Interviewer: The target is a GNAT family acetyltransferase from Lachnobacterium bovis, and the site is mostly strands and loops. The binder is an antibody Fv.

Target sequence: MLSYDDALNLNYYKKTTFTGWMQNMRFKIAKETNENDEDVFHAWIWQGPYIFALAPKDSFLEHFEPFNEDGRRATVDWINTEFEKNPLFYDKKICR

Starting binder: VH: QVQLQESGGGLVNLGGSMTLSCVASGFGTLYRSMSWVRQTPEKTLELVAAIDRDDGKTYYPDTLKGRVTISRDNAKKTLYLQMSSLNFEDTALYYCARTHLEYNGIQYWGQGTTVTVSS VL: DIELTQSPPSLPVSLGDQVSISCRSSQSLANGFGVNFLHWYLQKPGQSPKLVIYKASNRASGVPDRFSGSGSGTDFTLKISRVAAEDLGLYFCSQSFSDLPTFGSGTKLEIK

Backbone model:
């Protein structure tokens, strides 16, 4: 489970992105500016082992939230929810 | 509001070349790709070319590869389509198009510019 | 290329009718998460196309709830529950699953 404390504070997203993983799930969180000139969180999740730059374009699930503290927490909540929902994210080396 | 305005269409001879332009105006830059989509006289829609916002990769239908080129000038907020070796099947209304990042579909279409190929 | 087969090509209606338009893809448009990259557009006479439904079943902003989309994989349907005059025009399905988007051949919704 990704905690709220594991994700970067809002100020860091002004200069950098946050990437990570949970078992076979990969994720990226970045600040972007939408068509209304409003800042948003843009989050991606995909199945490993690919890093973001090498992942197939059609292999992402994406999510958007307002760029504020509530949106940061909602983004973390979304990543955790999708991890729990999707068996493709569980470590494939685990025997039954 | 995002607005797209095409220009550069008109009458062109068989085998000729032409360049279309699309100027974007309005606020916001969040999109996935921009493209040229044409509508034939039979009202069929066809992708002509696409360009990805982030990595600048370009995509073309196999039937058009080698004679069309999409490019952009970010400082001028302008998208270009260069076409060569024009034939009668290129006669169409050419739209500049911009995808919505979240929806992944095209949300912004210009009014179009007409290209007519004649002998 | 991914081919989209759209039917019917013409759909004469009376206002208030319920109608359905079909779009079939030559291959699945679902990614590994079950997201279907199939969209529906309406082109009114003399206008540019407008997005109506995105990702198979989601209404674009400002689209009335009489529009609904359904389907997954290769088979998709657009339904209009009470056709209004402003719904008349040419409907296209389109896919953004591949790097090369393609369009269906269109369905003309017109008054009988």
């Amino acid at each position: 489970m990704l905690s709220y404390d594991d994700a970067l504070n809002l100020n860091y997203y002004k200069k950098t992105t946050f990437t990570g993983w949970m078992q076979n799930m990969r994720f990226k969180i970045a600040k972007e500016t939408n068509e209304n000139d409003e800042d948003v969180f843009h989050a991606w999740i995909w199945q490993g082992p690919y890093i973001f730059a090498l992942a197939p374009k059609d292999s992402f699930l994406e999510h958007f939230e307002p760029f504020n503290e509530d949106g940061r927490r909602a983004t973390v909540d979304w990543i955790n929810t999708e991890f729990e929902k999707n068996p493709l994210f569980y470590d494939k080396k685990i025997c039954r | 509001q995002v607005q797209l305005q095409e220009s550069g269409g008109g009458l062109v001879n068989l085998g000729g070349s032409m360049t279309l332009s699309c100027v974007a105006s309005g606020f916001g830059t969040l999109y996935r790709s921009m493209s040229w989509v044409r509508q034939t006289p039979e009202k069929t829609l066809e992708l002509v070319a696409a360009i990805d916002r982030d990595d600048g990769k370009t995509y073309y239908p196999d039937t058009l590869k080698g004679r069309v080129t999409i490019s952009r000038d970010n400082a001028k907020k302008t998208l270009y389509l260069q076409m060569s070796s024009l034939n009668f099947e290129d006669t169409a209304l050419y739209y500049c198009a911009r995808t919505h990042l979240e929806y992944n579909g095209i949300q912004y279409w210009g009014q179009g510019t007409t290209v007519t190929v004649s002998s | 290329d991914i081919e989209l087969t759209q039917s019917p090509p013409s759909l004469p209606v009376s206002l208030g009718d319920q109608v359905s338009i079909s779009c079939r893809s030559s291959q699945s448009l679902a990614n590994g998460f079950g997201v279907n990259f199939l969209h529906w557009y309406l082109q009114k006479p003399g206008q540019s196309p407008k997005l109506v439904i995105y990702k198979a079943s989601n209404r674009a902003s400002g689209v009335p709830d009489r529009f609904s989309g359904s389907g997954s994989g290769t088979d998709f349907t657009l339904k209009i529950s009470r056709v209004a005059a402003e719904d008349l025009g040419l409907y296209f399905c389109s896919q953004s699953f591949s790097d090369l988007p393609t369009f269906g051949s269109g369905t003309k919704l017109e008054i009988k």

How should I read the results?

Designer: Every structure and binding effect here is computed rather than measured. Numbering is sequential along each chain. Binder residues carry VH or VL, and the rest are the target's.

Interviewer: VH Phe27 and VH His100 graze Glu35, VH Arg32 forms a salt bridge with Glu62, and VL Phe97 rests on Asp58. How does predicted affinity change with VH F27Y/R32K/H100K plus VL F97H?

Designer: It falls, so the start remains the running best. No reliable pose emerges, leaving the cause unclear.

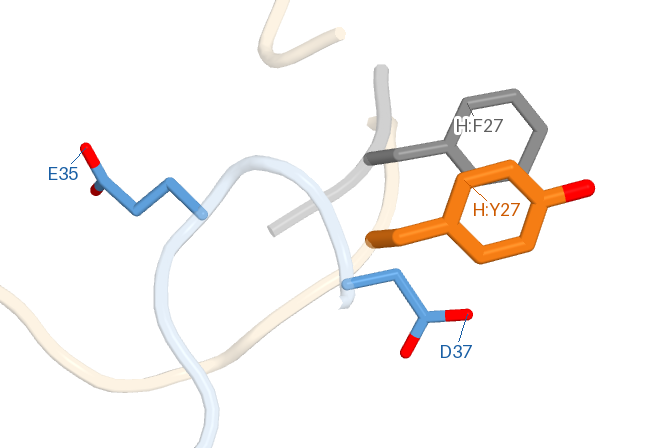
VH F27Y near Glu35 and Asp37, with the old side chain gray, the new one orange and target residues blue. Dashes in these pictures mark polar contacts in a single prediction; the discussion ignores those that don't recur across predictions.

Interviewer: VH Gly28 brushes Asn34 and Glu35, and VL Gly32 brushes Leu88. Will VH G28R plus VL G32A bind worse?

Designer: No, far better by prediction, and this becomes the running best. VH Arg28 hydrogen-bonds to Thr33 and pairs with Asp37, while VL Ala32 bonds backbone to backbone with Asp58. The pose shifts: VH Arg32 trades Glu62 for Glu35, and VH Leu30 leaves Glu32 and Asn34. Positive charge plausibly suits this acidic stretch, but either mutation could drive the gain.

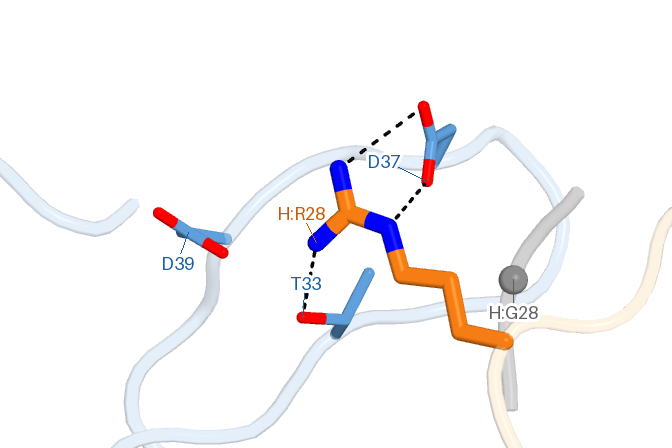
VH G28R near Thr33, Asp37 and Asp39, with the old binder laid onto the new pose.

Interviewer: VH Asp54 has no steady contact, while VL Asn31 touches Asp58 and hydrogen-bonds to the Phe60 backbone. Tell me if VH D54Y plus VL N31K compromises binding.

Designer: Yes, predicted binding is badly compromised. VH Tyr54 just reaches Trp44. VL Lys31 still touches Asp58 but loses the Phe60 bond, which may help anchor its loop.

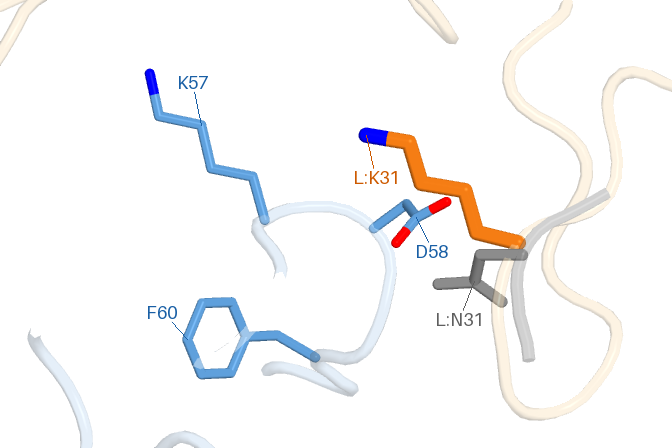
VL N31K near Lys57, Asp58 and Phe60.

Interviewer: VH Arg28 holds Thr33 and Asp37, VL Ala32 bonds to Asp58, and VH Asp52 and VH Gly105 lack steady contacts. Does VH R28G/D52N/G105A plus VL A32R weaken the interaction?

Designer: Yes, the modelled interaction weakens. VL Arg32 adds a salt bridge to Asp58 and VH Asn52 grazes Lys57, but VH Gly28 holds nothing. The additions apparently don't repay that loss here.

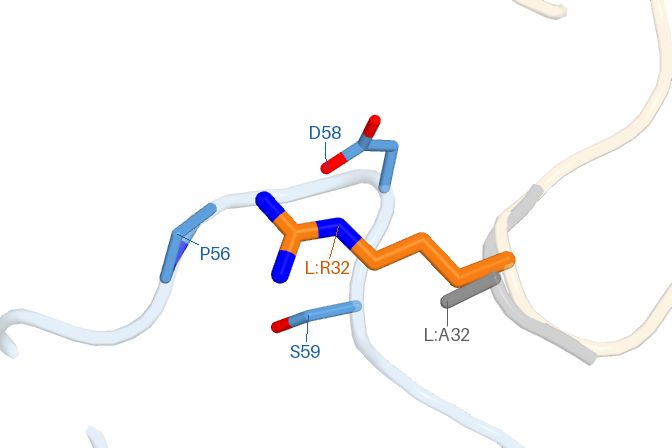
VL A32R near Pro56, Asp58 and Ser59.

Interviewer: VH Leu101 lies against Glu32, Asn34 and Phe64, and VL Phe33 against Ser59, Phe60, Leu61 and Phe89. VL Ala32 has its Asp58 bond, and VH Asp55 has no steady partner. Is VH D55E/L101W plus VL A32R/F33S a gain, a loss or neutral?

Designer: A large predicted loss, with no dependable pose. Tryptophan may crowd its site, and serine may leave a hydrophobic patch uncovered, but both are guesses.

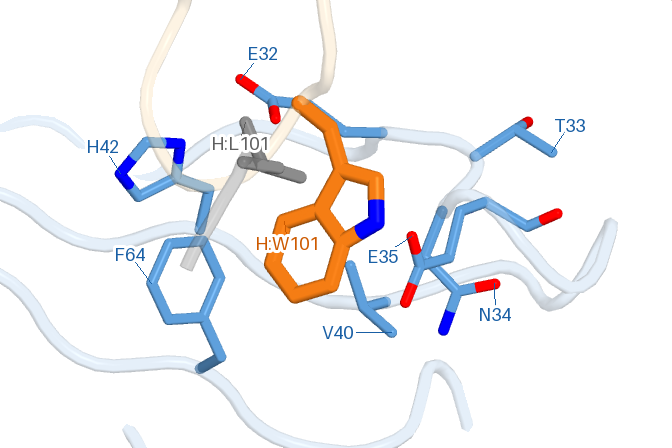
VH L101W among Glu32, Asn34, His42 and Phe64.

Interviewer: Again take VH Leu101, on Phe64, and VL Phe33, on the patch around Leu61. Describe predicted affinity after VH L101Y plus VL F33L.

Designer: It falls steeply, and the binder can't be placed with confidence. Enlarging one side chain while shrinking the other may spoil the fit.

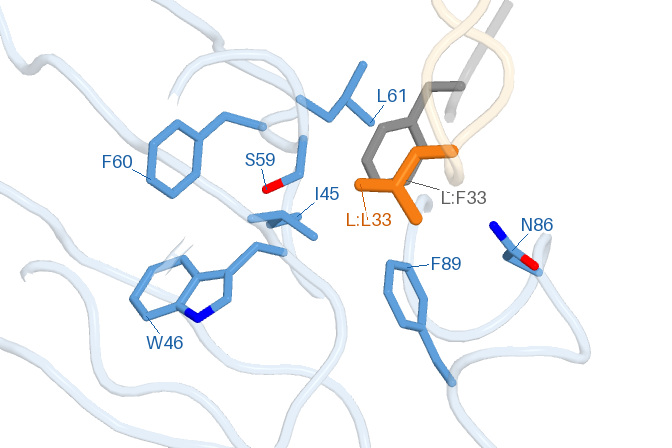
VL F33L near Phe60, Leu61 and Phe89.

Interviewer: VH Leu101 also bonds to Glu35 through its backbone, and VH Tyr108 leans on that glutamate. Is the VH L101I/Y108L variant going to bind worse?

Designer: Yes, it is expected to. VH Ile101 keeps the bond and meets His42 and Phe64, but VH Leu108 has no steady contact, and VH Arg32 loses its Glu35 bridge. A poorer hold on Glu35 may contribute.

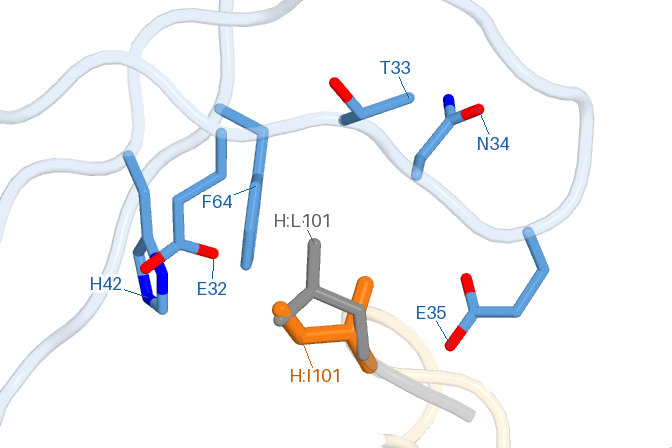
VH L101I near Glu35, His42 and Phe64.

Interviewer: VH Arg28 grips Thr33 and Asp37, and VL Ala32 bonds to Asp58, while VH Asp52 and VH Tyr103 have no stable partners. Tell me whether VH R28G/D52N/Y103L plus VL A32R compromises binding.

Designer: Yes, severely, in the prediction. The VH Arg28 contacts vanish, and VL Arg32 meets Gln47 and Ser59 instead of Asp58. The similar variant with VH G105A in place of VH Y103L suffers less, so VH Tyr103 might support its loop indirectly.

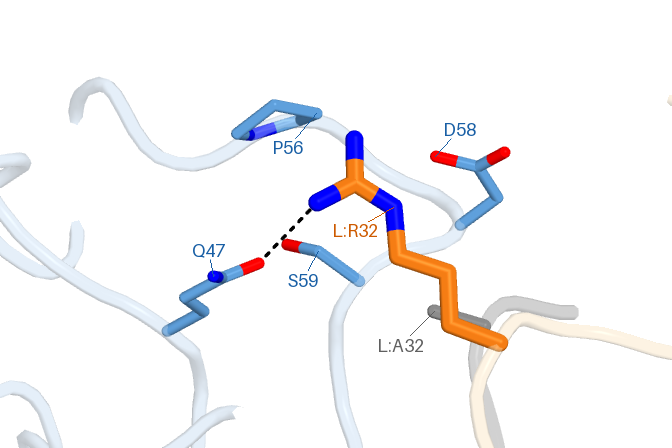
VL A32R near Gln47, Asp58 and Ser59.

Interviewer: With VH Arg28 on Thr33 and Asp37, and VL Phe33 on its hydrophobic patch, does VH R28H plus VL F33I weaken the interaction?

Designer: Yes, the computed interaction is much weaker. VH His28 keeps only packing against Thr33, and VL Ile33 only Leu61. Branched isoleucine probably can't cover what a flat ring does, though the lost salt bridge may also count.

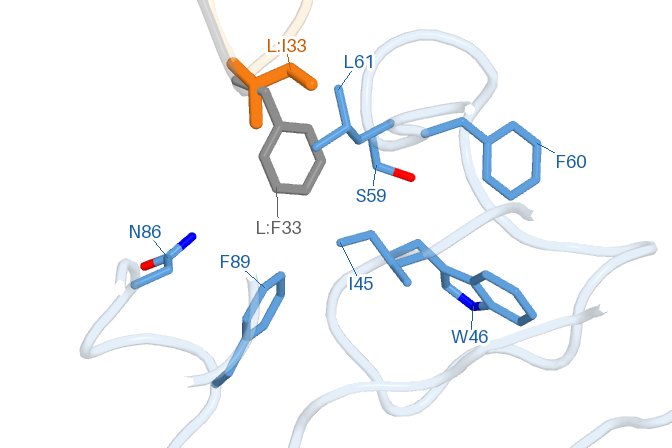
VL F33I near Ser59, Phe60, Leu61 and Phe89.

Interviewer: VH Arg28 engages Thr33 and Asp37, and VL Asn31 engages Asp58 and Phe60. Label VH R28K plus VL N31Q as gain, loss or neutral.

Designer: A predicted loss. VL Gln31 preserves both contacts, while VH Lys28 keeps the Asp37 bridge but drops Thr33. Lysine supplies the charge, but perhaps too little of arginine's hydrogen bonding.

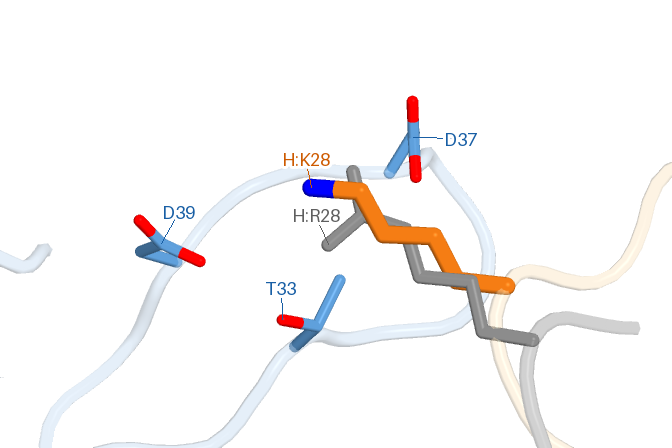
VH R28K near Thr33, Asp37 and Asp39.

Interviewer: VH Arg53 forms a salt bridge with Glu32, and VL Phe33 covers Ser59, Phe60, Leu61 and Phe89. What happens to predicted affinity with VH R53W plus VL F33L?

Designer: It drops sharply. VH Trp53 finds no steady partner. VL Leu33 touches Ile45, Leu61 and Phe89 but leaves Ser59 and Phe60, and VL Ala32 loses its bond. Lost charge pairing and altered packing could both matter.

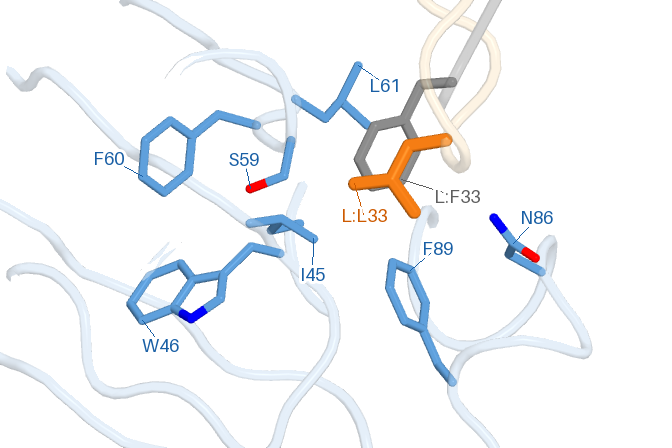
VL F33L near Ile45, Leu61 and Phe89.

Interviewer: VL Asn31 bonds to Phe60 and, like VL Phe97, touches Asp58. Will VL N31H/F97L bind worse?

Designer: Yes, far worse as modelled. VL His31 retains both contacts, VL Leu97 only skims Asp58, and VL Phe33 slips off Ser59. These small changes don't explain so large a drop.

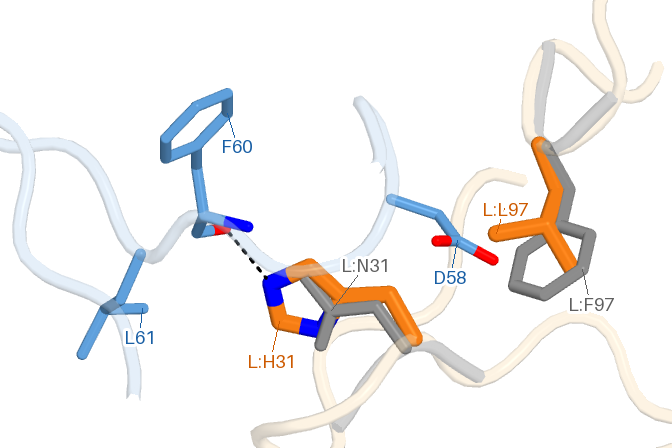
VL N31H/F97L near Asp58, Phe60 and Leu61.

Interviewer: VH Arg32 bonds to the Thr33 backbone and pairs with Glu35, while VH Asp52 has no steady contact. Tell me if VH R32K/D52S compromises binding.

Designer: Yes, predicted binding suffers. VH Lys32 keeps the hydrogen bond without the salt bridge, and VH Ser52 adds no contact. Arginine's broad tip may be better at serving both partners.

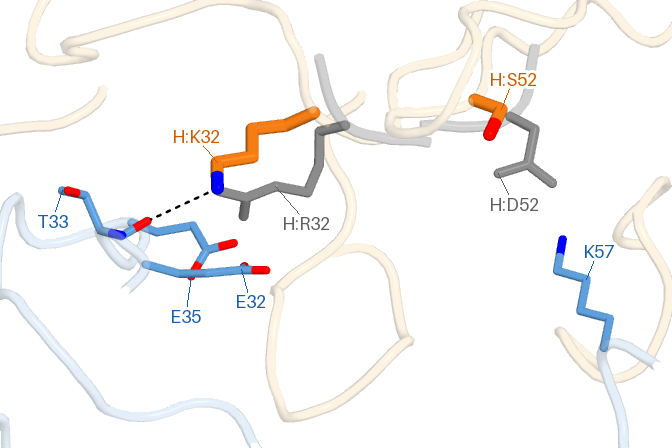
VH R32K/D52S with Glu32, Thr33, Glu35 and Lys57.

Interviewer: VH Arg53 pairs with Glu32, and VH Leu101 combines packing with a backbone bond to Glu35. Does VH R53S/L101P weaken the interaction?

Designer: Yes, greatly, by computation, and no trustworthy pose results. Serine lacks the charge and proline lacks a backbone hydrogen to donate, so either might remove an anchor.

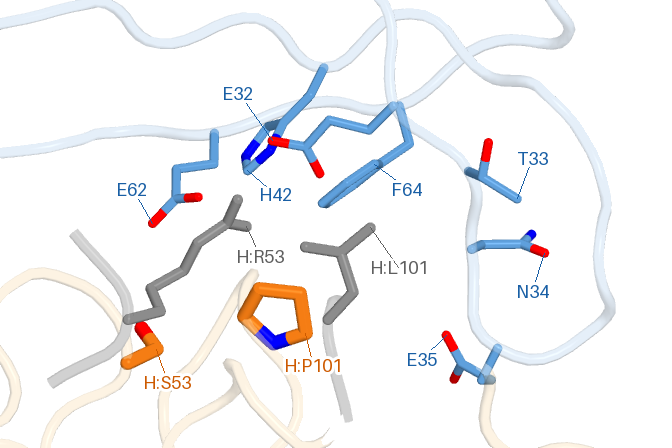
VH R53S/L101P near Glu32, Glu35 and Phe64.

Interviewer: VH Leu30 has no steady contact now, and VL Phe97 rests on Asp58. Is VH L30F plus VL F97L a gain, a loss or neutral?

Designer: A predicted gain, and both join the running best. VH Phe30 makes no steady contact and VL Leu97 only skims Asp58. Elsewhere, VH Asp55 gains a salt bridge with Lys57, while VH Arg28 loses its Thr33 hydrogen bond and Asp37 bridge. The Lys57 pairing may help, but the mutated residues' own contacts don't explain the gain.

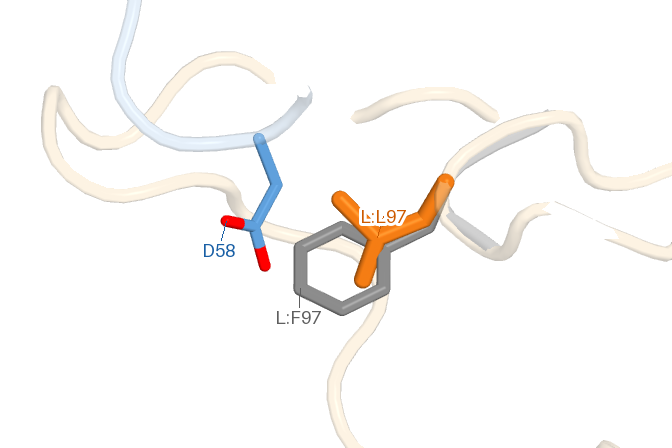
VL F97L beside Asp58.

Interviewer: VH Arg28 now touches Thr33 and Asp37 and pairs with Asp39. VH Glu102 lies on Phe64, VH Tyr108 grazes Glu35, and VH Phe27 has no steady partner. Describe predicted affinity after VH F27L/R28G/E102R/Y108W.

Designer: It rises, making this the running best. VH Trp108 presses against Glu35, VH Arg102 stays on Phe64, and VH Phe30 settles onto Glu32, Thr33 and Asn34. VH Leu27 and VH Gly28 hold nothing, and VH Arg32 and VH Leu101 lose their bonds to Glu35. Aromatic packing and a charge reversal near acidic residues may outweigh those losses, though no single mutation can be credited.

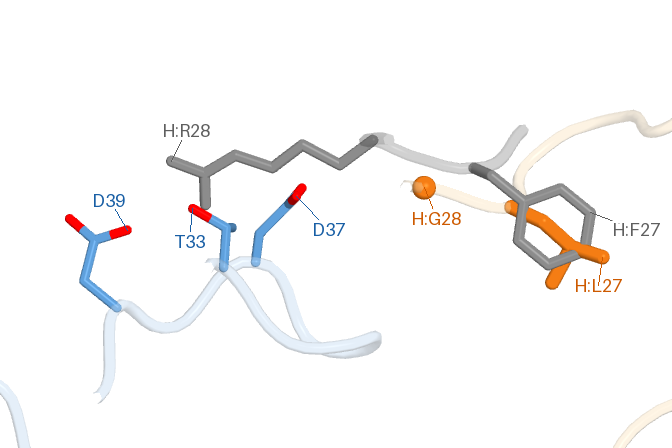
VH F27L/R28G near Thr33, Asp37 and Asp39.

Interviewer: VH His100 both hydrogen-bonds to Glu35 and lies against it, while VH Asp54 has no steady contact. Is VH D54E/H100N going to bind worse?

Designer: Yes, the prediction is far worse. VH Asn100 keeps the bond but not the packing, and VH Glu54 finds no partner. VH Arg53 also loses Glu32, and VH Phe30 loses Val40, suggesting a disturbance beyond the mutated positions.

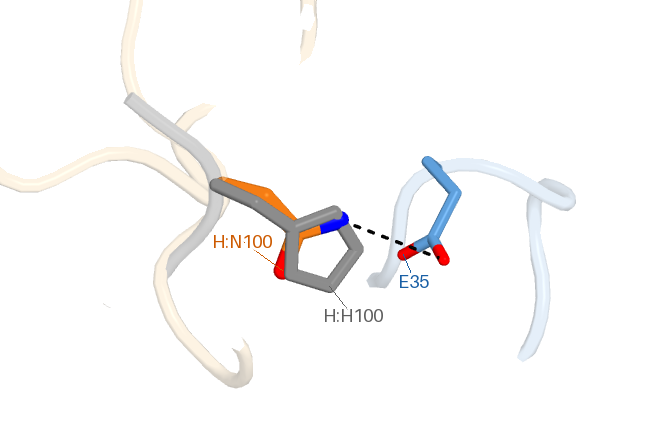
VH H100N beside Glu35.

Interviewer: Which design is best overall?

Designer: The one carrying VH F27L/L30F/E102R/Y108W and VL G32A/F97L, with VH position 28 back at glycine. It is predicted to bind far better than the start, and its modelled interface is confident.

Its sequence: VH: QVQLQESGGGLVNLGGSMTLSCVASGLGTFYRSMSWVRQTPEKTLELVAAIDRDDGKTYYPDTLKGRVTISRDNAKKTLYLQMSSLNFEDTALYYCARTHLRYNGIQWWGQGTTVTVSS VL: DIELTQSPPSLPVSLGDQVSISCRSSQSLANAFGVNFLHWYLQKPGQSPKLVIYKASNRASGVPDRFSGSGSGTDFTLKISRVAAEDLGLYFCSQSLSDLPTFGSGTKLEIK

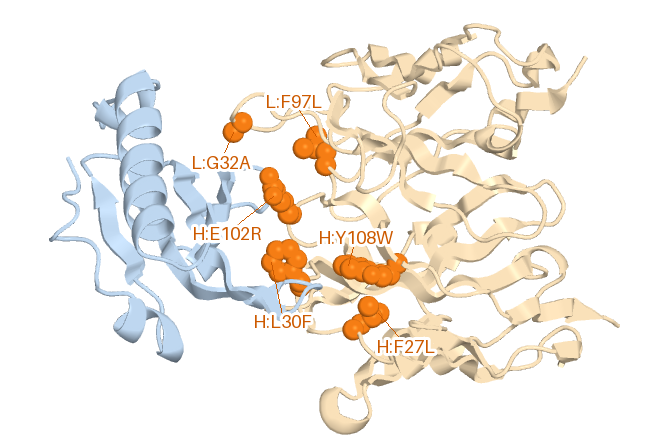
The whole final complex, with the target pale blue, the binder pale orange and side chains that differ from the start as orange spheres.

Interviewer: What does this target want from a binder?

Designer: The predictions favor hydrophobic cover on two patches. Aromatic VL Phe33 spans Ile45, Phe60, Leu61 and Phe89. Around Phe64, VH Phe30 supplies a ring and VH Leu101 a medium aliphatic side chain, with VH Arg102 alongside.

Around those patches, they favor complementary charges: arginines at VH 32 and 53 for Glu62 and Glu32, and aspartates at VH 52 and 55 for Lys57. Glu35 takes the rings of VH His100 and VH Trp108. VL Asn31 and the small VL Ala32 hydrogen-bond to the backbone at Phe60 and Asp58, and VL Leu97 rests on Asp58.

They argue against shrinking VL Phe33, swapping VH Arg32 for lysine, or replacing VH Arg53, VH His100, VH Leu101 or VL Asn31. Each of those warnings rests on mutations made in combination, so none is established for a single position.